How does a nanobody grip a surface that offers so little to hold? Our target is a DUF4440 domain-containing protein from Bacteroidota, and the site is largely helical and rich in alanine. Its methyl groups lie among a few larger hydrophobic side chains and scattered charges, so a binder has to suit both shallow, greasy ground and polar neighbours.

The target sequence: MNKKNYFHIATAFIALSLFSVACSSPAPEEAAVPEAMQEPIAATPDMAAIKAEIQALEIAWAAADNAGDVAALLAFYTDDAVSMGGDSPMAVGKAAIQKEIEASMASRPAGTTVKYEVLDVFGNENTVTEVGKTTRMDASGKVISSGKYMAVWEKRDGKYLCVADISNNDSKEN

The starting nanobody: EVQLVESGGGLVQAGGSLRLSCVASGITISKNLLAWYRQPPGNERDWVATIFETETFYADSVKGRFTVSRDNAKNTLYLQMNSLEPEDTATYYCWDFFNDIWGQGTLVTVSS

Predicted starting complex, target first:
Amino acid sequence: MNKKNYFHIATAFIALSLFSVACSSPAPEEAAVPEAMQEPIAATPDMAAIKAEIQALEIAWAAADNAGDVAALLAFYTDDAVSMGGDSPMAVGKAAIQKEIEASMASRPAGTTVKYEVLDVFGNENTVTEVGKTTRMDASGKVISSGKYMAVWEKRDGKYLCVADISNNDSKEN
Amino acid sequence: EVQLVESGGGLVQAGGSLRLSCVASGITISKNLLAWYRQPPGNERDWVATIFETETFYADSVKGRFTVSRDNAKNTLYLQMNSLEPEDTATYYCWDFFNDIWGQGTLVTVSS
């Protein structure tokens, strides 16, 4: 989904051609940028730190999933969160998410476990979009399937909670 | 009732060390997702470190200087802070993710 970025690039540069030509062309090329360029952006998000913080949450999330701990799994979501699993209706709010978690656990083959790996994070300190990888293993630790997910985290009272996520498998189950 | 109480803060010179403690009551910390956050004066609360089971995670700004640990027998979370710098000045909070409980905080002031 990167094609939309090209529209913004083209629009931004048209204004440049209006005023670059003459030493005293129109009411001086207002060097309107110097102030902004002189004031460094002090609040550049530390995305590496954010990624590490989200990875710690995902490890705990996977452990809760592997333990079948429904209450712990729900604690990662906001009250009004939206969860969008593959092949199921959108779950809105903790009550609906709880039903989806319970259904998923009831259908899981015995002894399987999951891992969640953060691949990348985007956004800023207050709202983080995560792209991640799911790996599923059988009781012997053999990888039996993989998937991917995207999660949106909001910082609320200094901590991240998941406000929306979506996931699906990389291939059909055999 | 679940309660977290931080202690160990104080005034220290740059380059010094402090050890913060967070004593938990009403819960057993051995299975919890526990973290330290800090709030510099006039700023938002920033993540410092997380411990879950045997795994630890750190913000880049404190890696190599801070160590999070816990003592299950004392039901206590620790933050060992070495090579302190003035930018480490903050109120430090411990936090239990699953119970959504914060301590009252302990102030650390690092003078140059």

Residues are numbered sequentially along each chain, not by an antibody scheme. Every structure and outcome here is computed, and none is measured. At the start, the binder's CDR2 lies along the target helix bearing A56, I59 and A60, while CDR3 reaches target F76 and K159. Each round makes one replacement in the running best.

## Round 1: E55I

Binder E55, in CDR2, rests against target I59. With isoleucine there, the design ranks far lower, and we keep the glutamate. The variant has no reliable pose to inspect. Pairing isoleucines sounds attractive, but this position may be exposed enough to prefer a polar side chain.

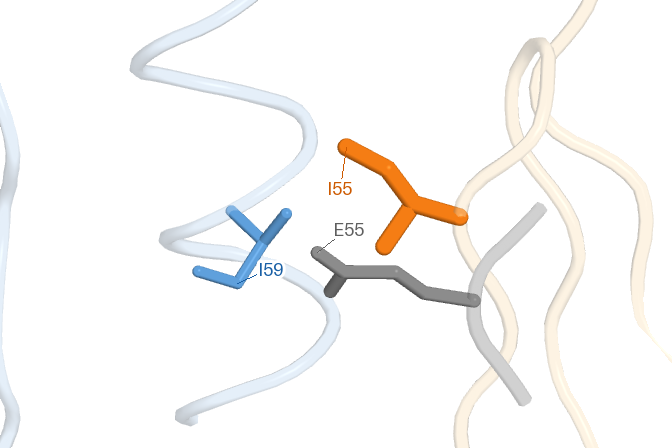
E55I beside target I59, with the old side chain in gray, the new one in orange and target residues in blue. These views use one predicted model apiece and draw its polar contacts as dashes; only those that persist from model to model count as bonds in the text.

## Round 2: N32G

Binder N32, in CDR1, makes no consistent contact with the target. Replacing it with glycine is expected to help, and this becomes the running best. Glycine makes no consistent contact either, so any benefit is presumably indirect, perhaps through the backbone shapes it allows the loop.

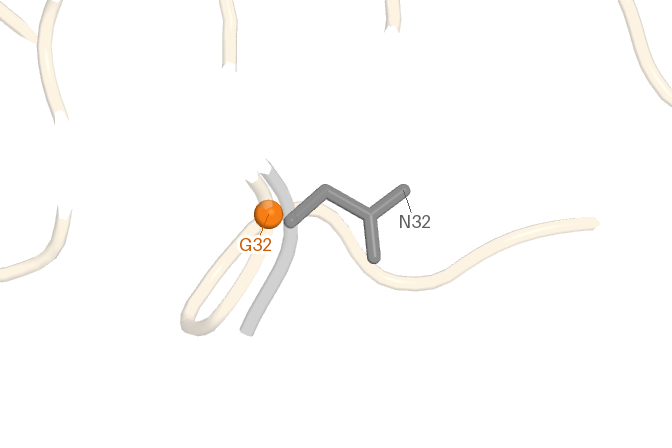
N32G, with no target residue near enough to draw.

## Round 3: F57T

In CDR2, binder F57 covers target A56 and I59. The threonine variant scores below the running best and is dropped. Threonine keeps A56 but loses I59. Contacts form elsewhere, including binder W47 with target A56 and a backbone hydrogen bond between binder F97 and target K159, but apparently they cannot make up for the broad hydrophobic ring.

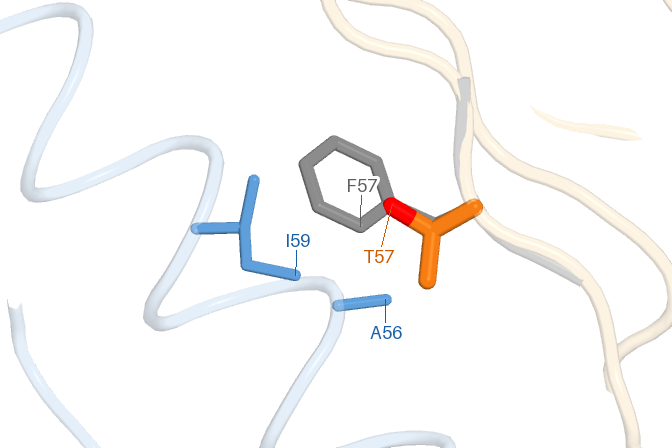
F57T with target A56 and I59, the old binder laid onto the new pose.

## Round 4: E53K

The binder's own E53, in CDR2, only grazes target A63. Reversing its charge is expected to hurt badly, so glutamate stays. Lysine grazes the same alanine, and the contacts leave the result unexplained.

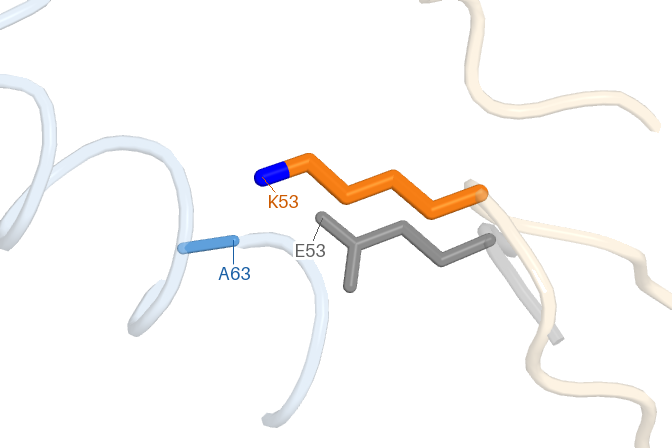
Binder E53K near target A63.

## Round 5: L33T

Binder L33, in CDR1, sits against target A60 and F76. The threonine variant ranks far lower and is set aside. No dependable pose emerges. Leucine probably fills a hydrophobic space between those residues that a shorter, more polar side chain cannot.

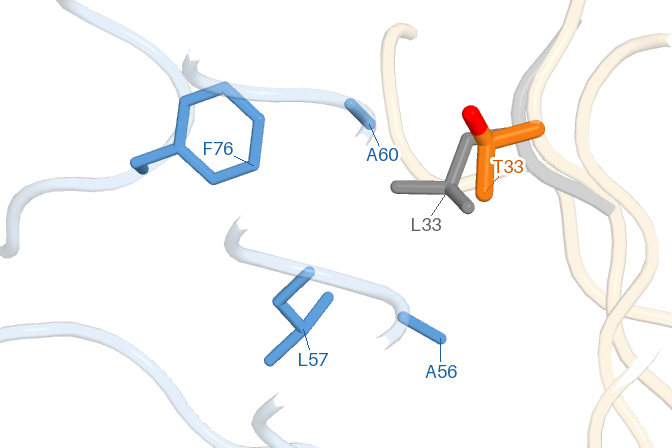
L33T with target A56, L57, A60 and F76, the variant laid onto the earlier design's pose.

## Round 6: F98V

Moving to CDR3, binder F98 leans on target A72 and F76. With valine, the design is expected to be a much weaker binder, and we retain phenylalanine. Valine touches target A71 and A72 but misses F76, while binder F97 loses target L161. The ring may both reach F76 and position its neighbour.

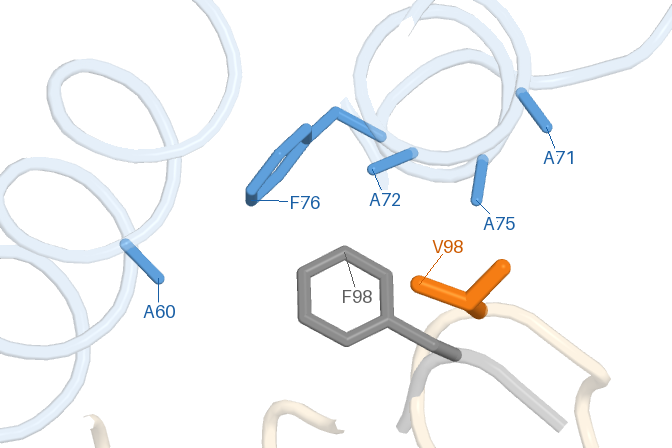
F98V among target A60, A71, A72, A75 and F76.

## Round 7: D100Y

Binder D100, also in CDR3, forms a salt bridge with target K159. Tyrosine here scores far below the running best and is discarded. The model cannot place this variant with confidence. The cause could be the lost charge or the added bulk, and this replacement cannot separate them.

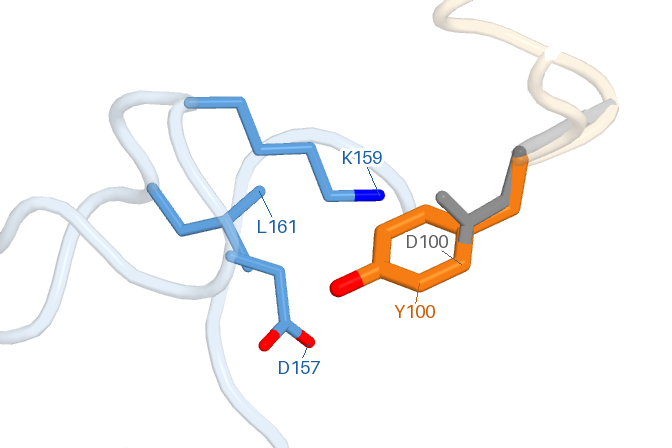
D100Y with target D157, K159 and L161, the variant laid onto the earlier design's pose.

## Round 8: E55L

We return to binder E55, which in the running best only brushes target I59. Leucine is expected to hurt severely, and glutamate remains. The leucine does settle against I59, so closer hydrophobic contact is not enough. Together with the isoleucine variant, this suggests that the glutamate's charge or polarity matters.

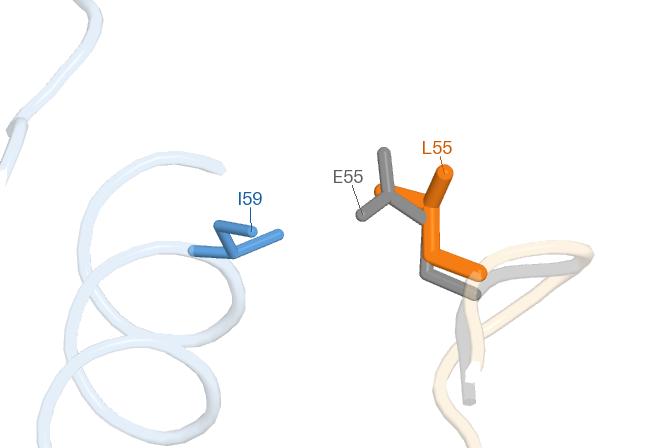
E55L beside target I59.

## Round 9: F57H

Now histidine replaces binder F57, the ring over target A56 and I59. The design ranks far lower and goes no further. Histidine still touches both residues, so the likely difference is chemical: a polar ring suits these nonpolar partners poorly, as threonine's hydroxyl may have done.

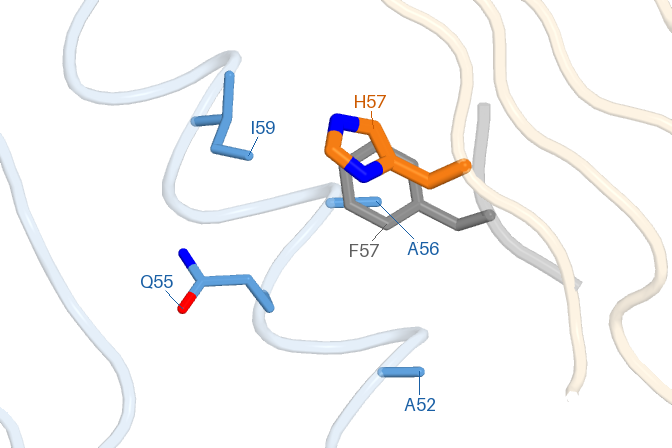
F57H with target A52, Q55, A56 and I59.

## Round 10: F98Y

This replacement adds a hydroxyl to binder F98, which contacts target A72 and F76. The variant scores far below the running best, which stands. Tyrosine keeps A72 but loses F76, and binder F97 again parts from target L161. There may be no room for the hydroxyl where phenylalanine sits.

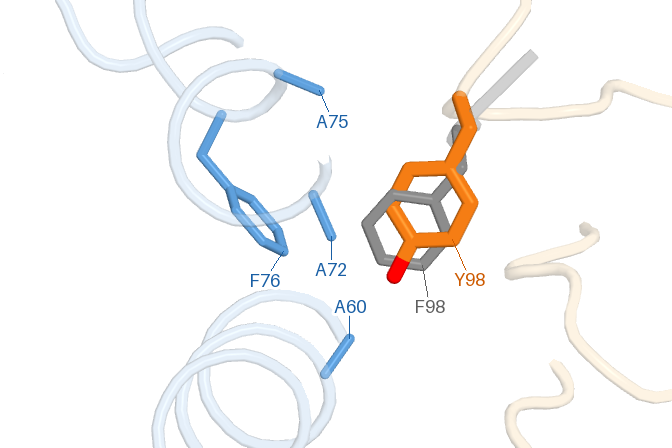
F98Y with target A60, A72, A75 and F76.

## Round 11: F52V

Binder F52, in CDR2, lies over target A60 and A63. Valine is expected to make a weaker binder and is not kept. It touches target A56, I59 and A60 but gives up A63. Other contacts appear, including binder L33 with target L57 and binder E53 with target A63, yet a flat ring seems to cover the alanines better.

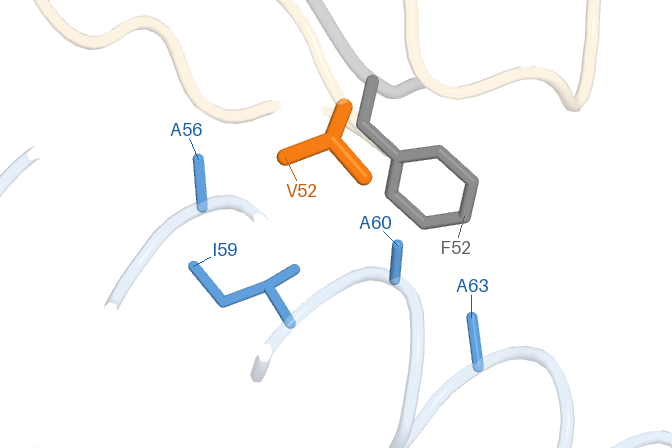
F52V with target A56, I59, A60 and A63.

## Round 12: F98L

Leucine now takes the place of binder F98 against target A72 and F76. The design ranks far lower, so phenylalanine stays. Leucine holds only A72, and binder F97 loses target L161. Valine, tyrosine and leucine share these losses, suggesting that shape matters here beyond simple hydrophobicity.

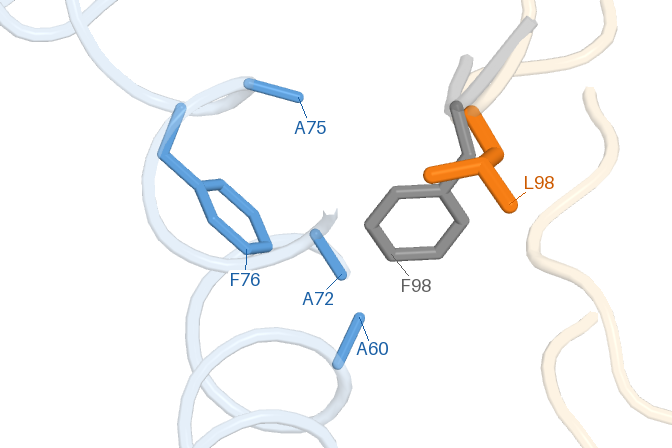
F98L with target A60, A72, A75 and F76.

## Round 13: F52W

Here binder F52, over target A60 and A63, grows into tryptophan. This is expected to hurt considerably, and the running best is unchanged. Tryptophan retains A63 but loses A60, perhaps because the larger ring cannot lie in the same place along the helix.

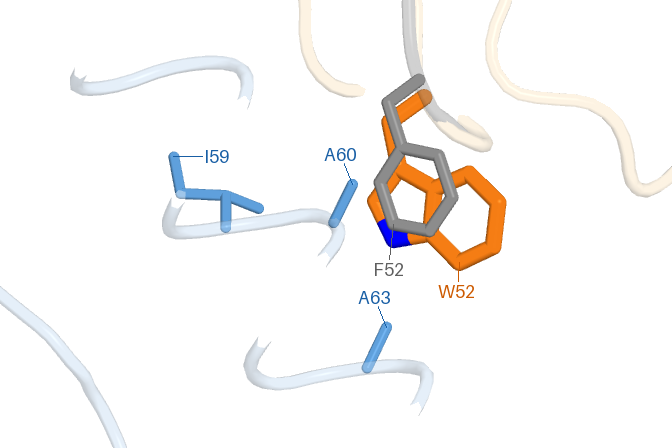
F52W with target I59, A60 and A63.

## Round 14: A59I

Binder A59, at the end of CDR2, just skims target A49. The isoleucine variant scores above the running best and takes over, carrying N32G with it. The longer side chain now nestles against A49, probably closing a gap that the methyl groups left open.

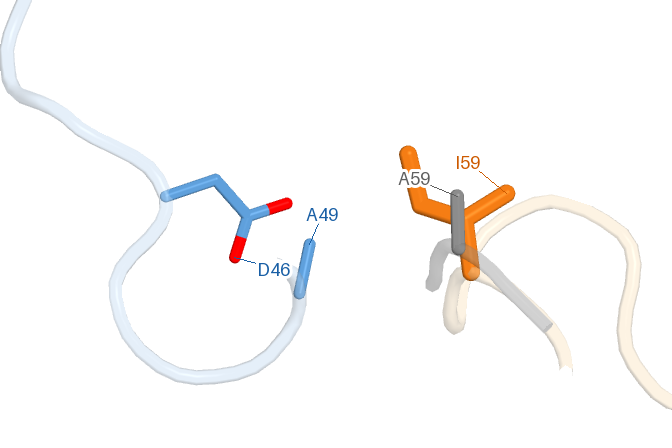
Binder A59I near target D46 and A49.

## Round 15: F97W

In CDR3, binder F97 contacts target L57, A75, F76 and L161. With tryptophan, the design is expected to be a stronger binder and becomes the running best. Tryptophan keeps those partners, adds packing against target K159 and makes a backbone hydrogen bond with it. Binder F52 also gains target I59.

The larger ring probably fills this hydrophobic patch more completely. Notice that binder D100 loses its salt bridge to target K159, so that pairing is dispensable, at least in this design.

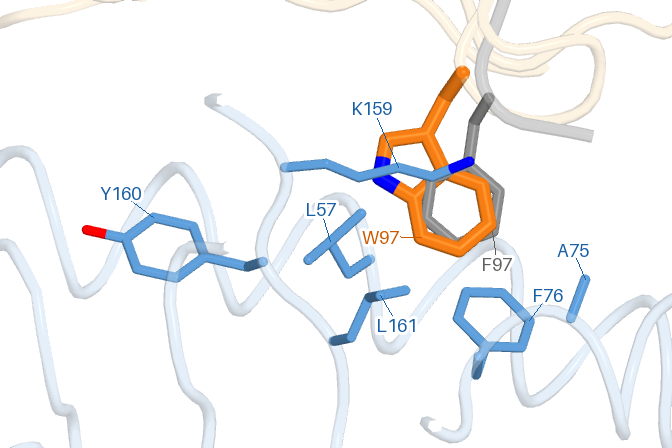
F97W with target L57, A75, F76, K159, Y160 and L161.

## Round 16: F52Y

Binder F52 now spans target I59, A60 and A63. Changing it to tyrosine ranks lower, and we keep phenylalanine. Tyrosine covers both alanines but loses I59. The hydroxyl may shift the ring away from its best position on the helix.

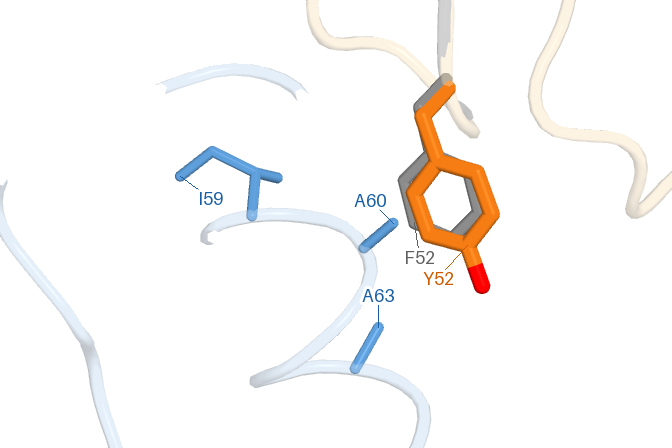
F52Y with target I59, A60 and A63.

## What this target wants

The overall best combines N32G, A59I and F97W. It ranks far above the starting design, and its interface is predicted with confidence.

Its sequence: EVQLVESGGGLVQAGGSLRLSCVASGITISKGLLAWYRQPPGNERDWVATIFETETFYIDSVKGRFTVSRDNAKNTLYLQMNSLEPEDTATYYCWDWFNDIWGQGTLVTVSS

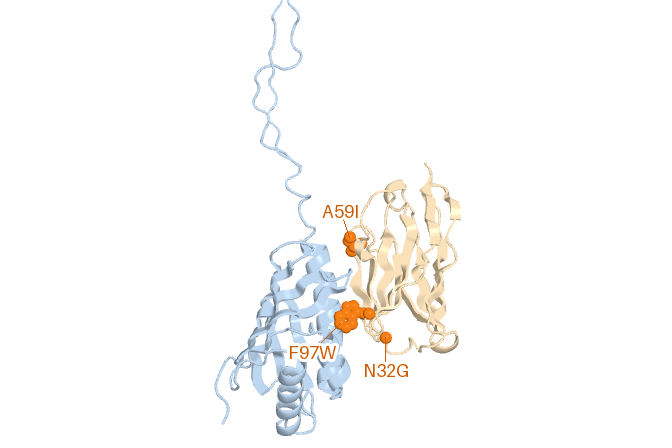
The final complex, with the target in pale blue, the binder in pale orange and side chains that differ from the start as orange spheres.

The predictions favor closely fitted hydrophobic side chains. In CDR3, they favor tryptophan at binder position 97, against target L57, A75, F76, K159 and L161, and phenylalanine at 98, against target A72, A75 and F76. Along the target helix, they favor phenylalanines at binder 52 and 57, leucine at 33 against target A60, and isoleucine at 59 against target A49. Glycine is preferred at binder 32, despite making no steady contact.

Binder W47, T50 and W95 add packing, and binder Y37 hydrogen-bonds to target E53, though none of these is tested by replacement.

The predictions argue against shrinking the side chains at binder 33, 52, 57 and 98, making them more polar, or enlarging 52 to tryptophan. They also disfavor aliphatic replacements for binder E55, lysine for binder E53 and tyrosine for binder D100. Extra hydrophobic bulk is favored only where it appears to fill available space, with those acidic residues left in place.